Substitutions in a minibinder against a MarR family regulator

The target was a MarR family transcriptional regulator from Anaerococcus.

Target sequence: MNDNILEDIVRKTKLHFYMSVFREFEDSDRPLSIEESMLLEVIDYLDRPSINDLVNFLHISQPNMSYKVNVLVKKGYVRKVKNNKDQRFLHVVLTEDYLSYKQKKKEFTKDAMTRAEEKLNQKEIENLYHSLYLVDGVLGEKLEEYLKDYKGK

Starting minibinder sequence: SDLSSMSLEELFDRGFQLMEEILEVMQELDQSGGGEDSEEKEELLDELMDQFMDVADEVEERKEEEWRAQ

The two are predicted to dock like this:
């Protein structure tokens, strides 16, 4: 009995992520490591995070995080901007080069959903999406709880 | 297998071979639905993934050195 189908789904998407990063090393003149690709995903999720936000979320020292972000700046995938309210802190923003790269990666999950939908009637498709939105919402709440714990009070 | 002695081309070939083996084991797991040997295949999958990550780490290191040397 499969007690946790979600974990199987996550494993397949994670494996695709690793395999796609590996393939990029063959073709790219600006290769992204697995670690760098994960950092970009966190920057995307947190949406314009400060360096300190990244330090707290990933549990990496500020000097190491600053170094890793600077490498991504040099590779052209992020840029650092100042916030008008707090000019002491730089915020990390994704560039169009990364957004183009991300669009290619979205195709994997979209194609999988399209192929699954071909095997379902309309009511089954509606029920599938309803259930997926519920799971997504709960996972989002869990991540927000995780982030609150690290940001402190 | 000492990855440090392999050429970059050999490392890529090994990585792609491991990807094919991983996908084959995953397909077998999907077909079996948790049969008697599914635990054995889960362990094989973990081992293959570890080997793939080792190859990827070596490739990453060499490509980073190449990029920095520009």
């Amino acid at each position: 009995m499969n007690d946790n189908i979600l974990e199987d789904i996550v494993r397949k998407t994670k494996l695709h992520f690793y395999m796609s990063v590996f393939r990029e090393f063959e073709d790219s003149d600006r290769p992204l490591s697995i670690e760098e690709s994960m950092l970009l995903e966190v920057i995307d999720y947190l949406d314009r995070p400060s360096i300190n936000d990244l330090v707290n979320f990933l549990h990496i020292s500020q000097p190491n995080m600053s170094y890793k972000v600077n490498v991504l700046v040099k590779k052209g995938y992020v840029r650092k901007v100042k916030n008008n309210k707090d000019q002491r802190f730089l915020h990390v923003v994704l560039t169009e080069d990364y957004l183009s790269y991300k669009q290619k990666k979205k195709e994997f999950t979209k194609d999988a959903m399209t192929r699954a939908e071909e095997k379902l009637n309309q009511k089954e498709i509606e029920n599938l999406y309803h259930s997926l939105y519920l799971v997504d919402g709960v996972l989002g709440e869990k991540l927000e709880e995780y982030l609150k714990d690290y940001k402190g009070k | 297998s000492d990855l440090s002695s392999m050429s970059l081309e050999e490392l890529f070939d090994r990585g792609f071979q491991l990807m094919e083996e991983i996908l084959e084991v995953m397909q077998e797991l999907d077909q079996s639905g948790g049969g008697e040997d599914s635990e054995e295949k889960e362990e094989l999958l973990d081992e293959l993934m570890d080997q793939f990550m080792d190859v990827a780490d070596e490739v990453e290191e060499r490509k980073e050195e190449e990029w920095r040397a520009q």

All structures and binding outcomes here were computed predictions, not laboratory measurements.

The first round made Phe52Leu in the binder's second helix, where phenylalanine lay against the target's Tyr18 and Phe22. The predicted effect on binding was negative, so the starting design remained the reference, the best design so far. The variant could not be placed on the target with confidence, leaving no contacts to explain the decline.

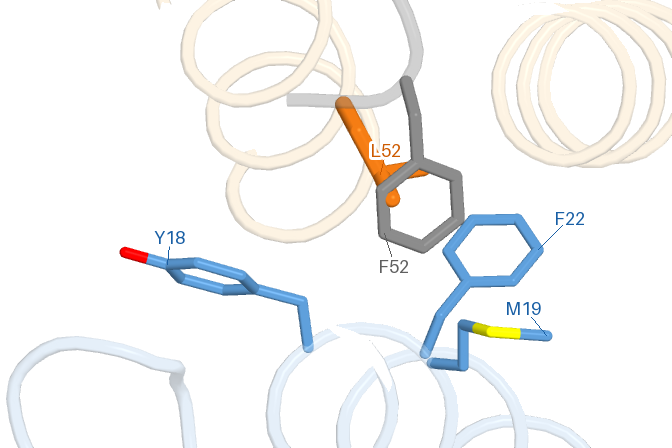
Phe52Leu, with the old side chain in gray, the new one in orange and the target's Tyr18, Met19 and Phe22 in blue. The close-ups each come from a single predicted structure, whose polar contacts are dashed; the text goes by what most predictions agree on, which may be fewer bonds.

Round two tried Glu60His in the same helix, where glutamate touched the target's Phe25 and Ser33 and hydrogen-bonded to the backbone of Ile34. With this substitution, the target was expected to be held more tightly, and the variant became the reference. Histidine kept both packing partners, added the target's Pro31 and bonded instead to the backbone of Pro31 and Ser33. The binder's Lys63 also reached Pro31, so a better fit along this target loop may have contributed.

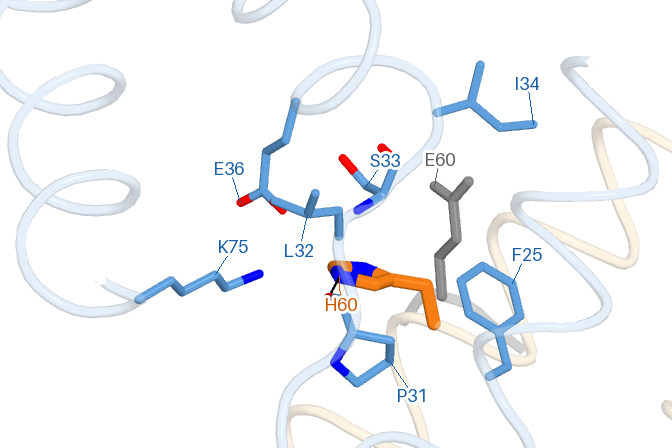
Glu60His with the target's Phe25, Pro31, Ser33 and Ile34.

Round three changed the second helix by Ala56Met, at an alanine resting on the target's Phe22. The computed outcome was essentially no change, and alanine stayed. Methionine also reached the target's Tyr18 and Ile34, but the binder's His60 lost its backbone hydrogen bonds, perhaps offsetting the added packing.

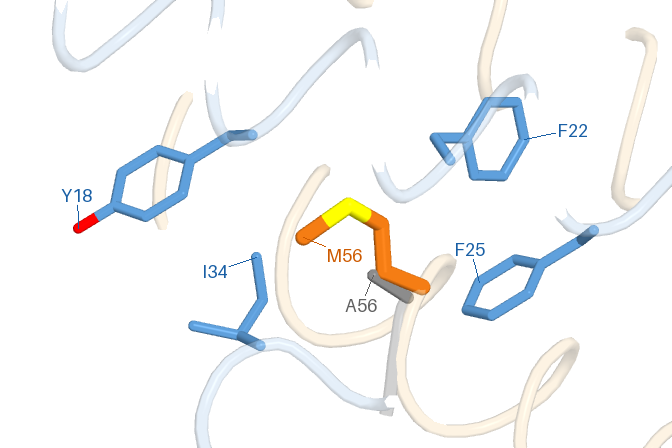
Ala56Met with the target's Tyr18, Phe22, Phe25 and Ile34.

Round four made Phe16Tyr in the first helix, where the ring met the target's Phe22 and Glu26. The effect on modelled binding was positive, and Tyr16 joined the reference. Tyrosine kept those contacts, touched the target's Arg23 and hydrogen-bonded to Glu26. Its hydroxyl probably helped by giving the carboxylate a partner without sacrificing aromatic packing.

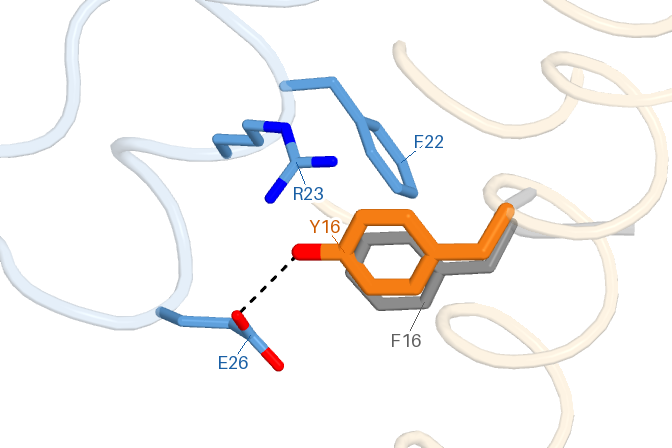
Phe16Tyr with the target's Phe22, Arg23 and Glu26.

Round five tried Lys63Trp, late in the second helix. Lysine lay against the target's Pro31 and hydrogen-bonded to the backbone of Phe25. Were tryptophan adopted, the predicted hold on the target would be far weaker, so lysine stayed. Tryptophan contacted the target's Phe25, Arg30, Pro31 and Lys75, but the backbone bond vanished, and the binder's Met26, Val59 and His60 also lost interactions. The bulky ring may have disturbed how the binder sat.

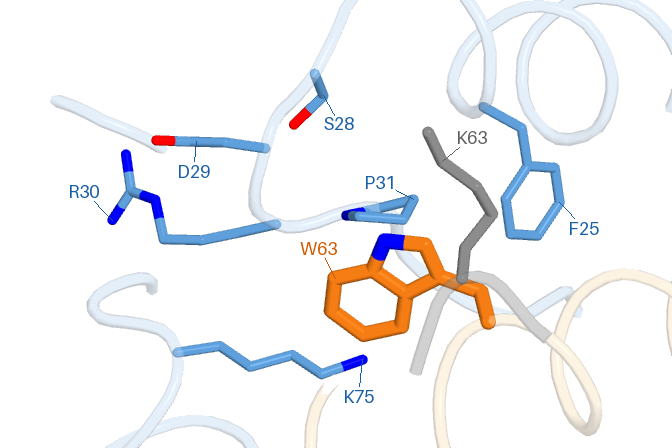
Lys63Trp with the target's Phe25, Arg30, Pro31 and Lys75.

Round six brought Ala56Ser to the alanine beside the target's Phe22. The outcome was a predicted improvement, and Ser56 was carried forward. Serine only grazed the target's Phe22, Phe25 and Ile34, while the binder's Lys63 gained packing against Phe25 and His60 lost its bond to the target's Ser33. These contacts did not clearly explain the gain.

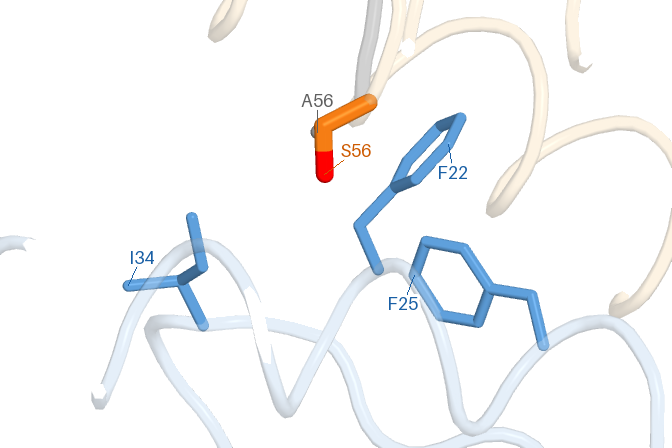
Ala56Ser with the target's Phe22, Phe25 and Ile34.

Round seven made Glu64Asn in the second helix. Glutamate formed a salt bridge with the target's Lys75 but sat near the like-charged Glu36. The computed effect on binding was neutral, and the reference stood. Asparagine hydrogen-bonded to Lys75, so relief from repulsion may have balanced the lost salt bridge.

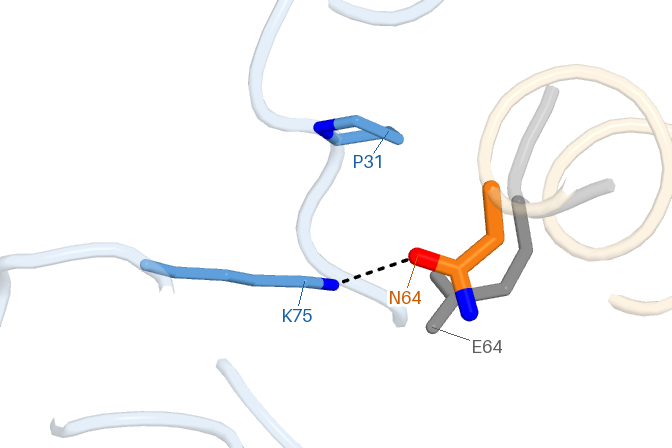
Glu64Asn with the target's Pro31 and Lys75.

Round eight tried Val55Ala, shortening a second-helix side chain that touched the target's Phe22. With alanine, the target was expected to be held about equally tightly, and valine was retained. Alanine made little contact with Phe22, suggesting that packing from this position was dispensable.

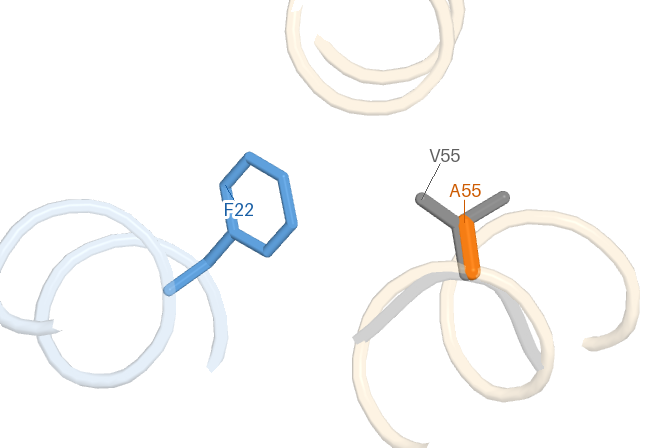
Val55Ala with the target's Phe22.

Round nine introduced Tyr16Arg, replacing the ring that met the target's Phe22, Arg23 and Glu26 and hydrogen-bonded to the last. The modelled outcome was a decline, and tyrosine stayed. Arginine formed a salt bridge with Glu26 but lost the ring's packing, and the binder's His60 slipped off the target's Pro31. Charge pairing apparently could not replace an aromatic surface here.

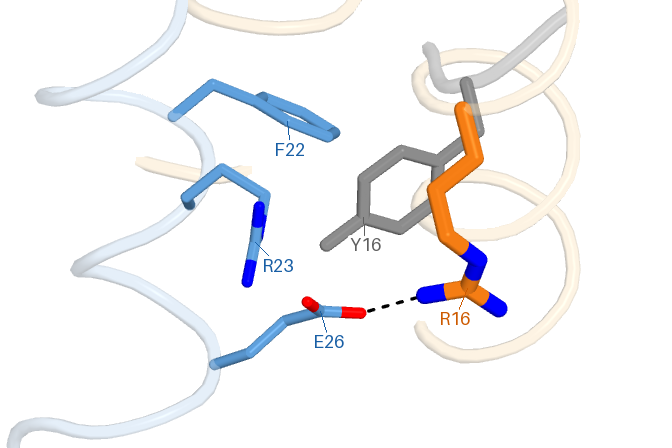
Tyr16Arg with the target's Phe22, Arg23 and Glu26.

Round ten repeated Phe52Leu on the updated reference, where phenylalanine still lay against the target's Tyr18 and Phe22. The predicted effect was again negative, and the substitution was dropped. Leucine only brushed Tyr18 and no longer reached Phe22. Although hydrophobic, it probably lacked the length and flat face to engage both target rings.

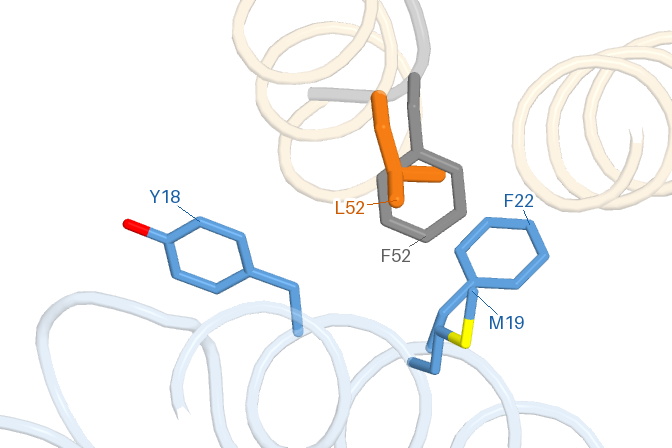
Phe52Leu with the target's Tyr18, Met19 and Phe22.

Round eleven tried Gln17Ser at a first-helix position with no lasting target contact. Were serine adopted, the computed hold would be about the same, so glutamine remained. Serine did not engage the target either, which probably explained the indifference.

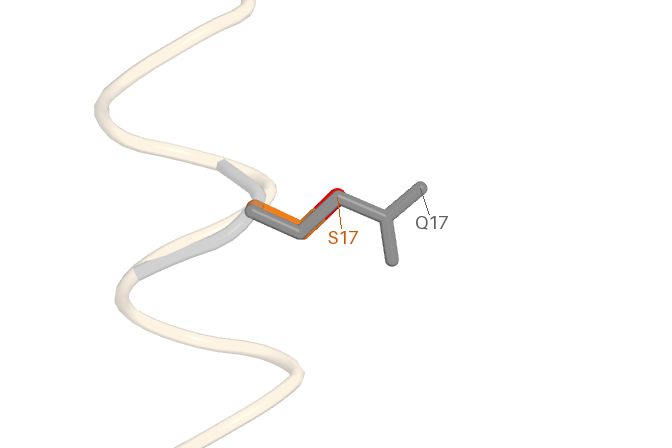
Gln17Ser, with no target residue near enough to show.

Round twelve changed the first helix by Met26Val, where methionine lay along the target's Arg11, Lys12 and Leu15. The outcome for predicted binding was an improvement, and Val26 entered the reference. Valine made only glancing contact with those residues, so added packing could not account for the gain. A short side chain with less flexibility to lose may have been easier to accommodate.

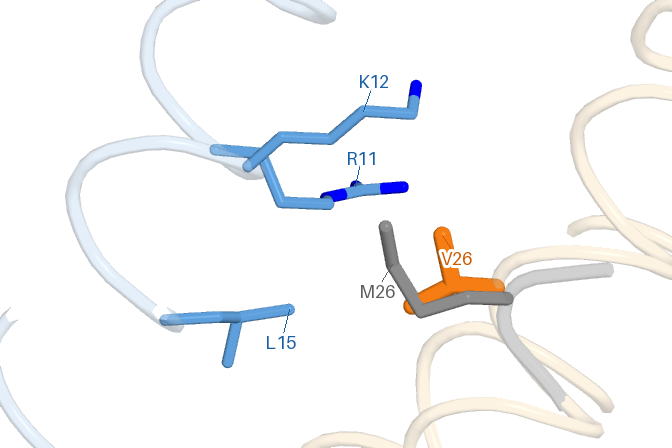
Met26Val with the target's Arg11, Lys12 and Leu15.

Round thirteen made Val59Ala in the second helix, where valine nestled against the target's Phe22 and Phe25. The effect on modelled binding was negative, and valine was kept. Alanine scarcely reached either ring. The lost hydrophobic packing seemingly outweighed a hydrogen bond that the binder's His60 regained with the target's Ser33 backbone.

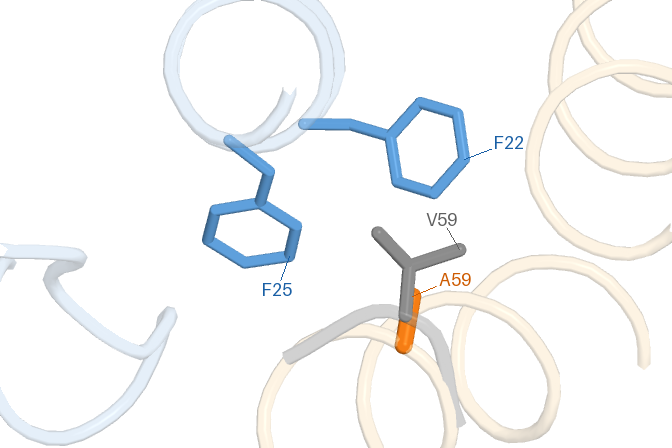
Val59Ala with the target's Phe22 and Phe25.

Round fourteen tried Gln27Arg at a first-helix glutamine without a consistent target partner. With arginine, the target was expected to be held about as tightly, and the reference was unchanged. Arginine found no partner either, and a new contact between the binder's Trp67 and the target's Pro31 brought no evident benefit.

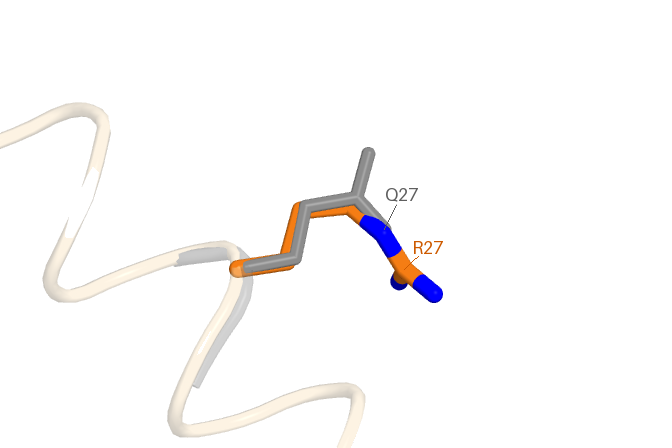
Gln27Arg, with no target residue close enough to draw.

Round fifteen introduced Leu11Asn in the first helix, where leucine just skimmed the target's Phe22. The computed outcome was no appreciable change, and leucine stayed. Asparagine skimmed the same ring, suggesting that the position was too peripheral for its polarity to matter much.

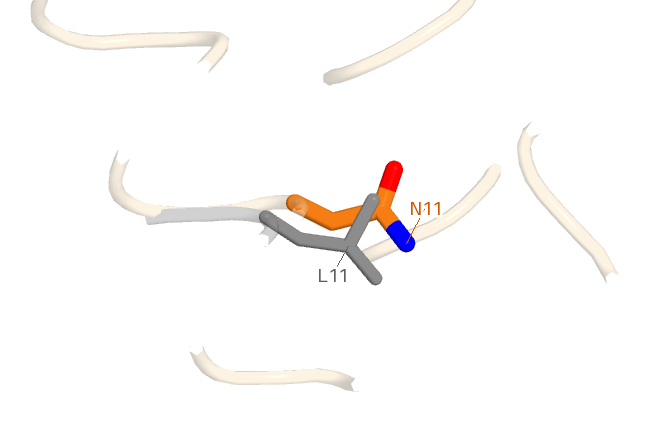
Leu11Asn, shown without target residues.

Round sixteen made Leu44Arg at a second-helix position that did not steadily touch the target. The predicted effect was neutral, and the substitution was set aside. Arginine also made no persistent contact, so its charge presumably had little to act on.

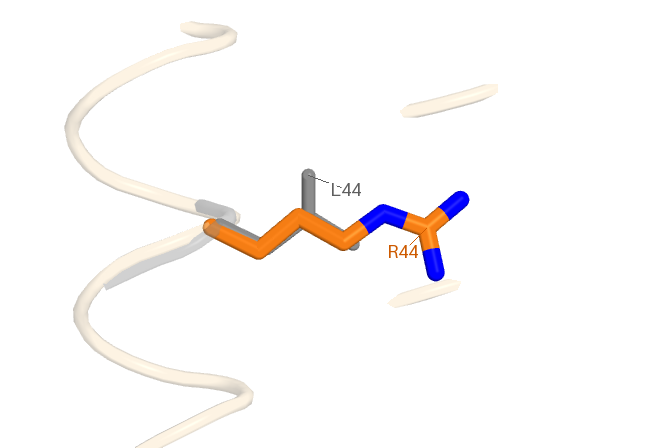
Leu44Arg, with no target residue in view.

Round seventeen tried His60Val, where histidine now rested on the target's Phe25, Pro31 and Ser33 without its earlier hydrogen bonds. Were valine adopted, the modelled hold would be about equal, so histidine remained. Valine kept Phe25 and Ser33, the binder's Lys63 gained a bond to the target's Ser28 backbone, and Trp67 lost contact with the target's Lys74 and Lys75. Since valine served as well, the earlier gain here may have owed more to removing glutamate's charge than to anything unique to histidine.

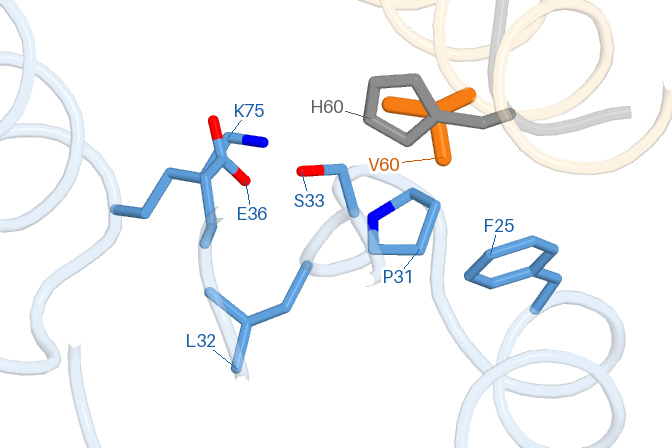
His60Val with the target's Phe25, Pro31 and Ser33.

The best design overall carried Phe16Tyr, Met26Val, Ala56Ser and Glu60His. It was predicted to bind far better than the starting design, with a confidently modelled interface.

Final sequence: SDLSSMSLEELFDRGYQLMEEILEVVQELDQSGGGEDSEEKEELLDELMDQFMDVSDEVHERKEEEWRAQ

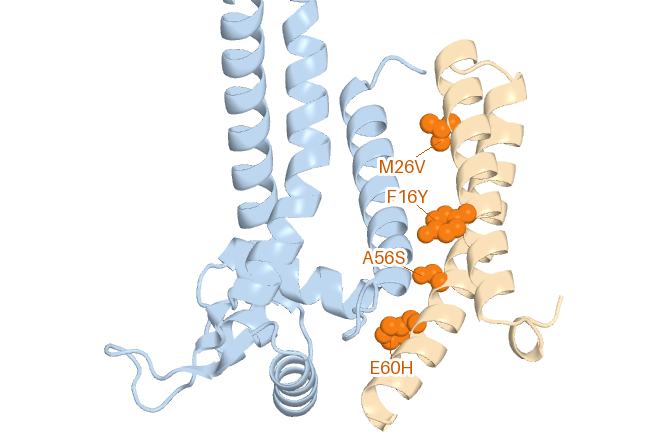
The whole final complex, with the target in pale blue, the binder in pale orange and the substituted side chains as orange spheres.

The predictions favored a binder that covered the target's Tyr18, Phe22 and Phe25 with sufficiently large hydrophobic side chains, notably an aromatic ring at binder position 52 and valine over alanine at 59. At 16 they favored tyrosine, which combined ring packing with a hydrogen bond to the target's Glu26. Beside the target's Pro31 loop, they preferred histidine or valine at 60 and a slender lysine at 63, able to bond to the target backbone. Valine at 26 and serine at 56 were preferred despite making little contact.

The binder's Phe12, Met19, Ile22, Leu23, Leu45, Met49, Met53 and Trp67 supplied further packing, while its Asp30 and Glu42 formed salt bridges with the target's Lys12 and Arg11, respectively, though none was varied. Binder positions 11, 17, 27, 44, 55 and 64 tolerated the substitutions tried. The predictions argued against giving up the rings at 16 and 52, shrinking 59, keeping glutamate at 60 or placing a bulky tryptophan at 63.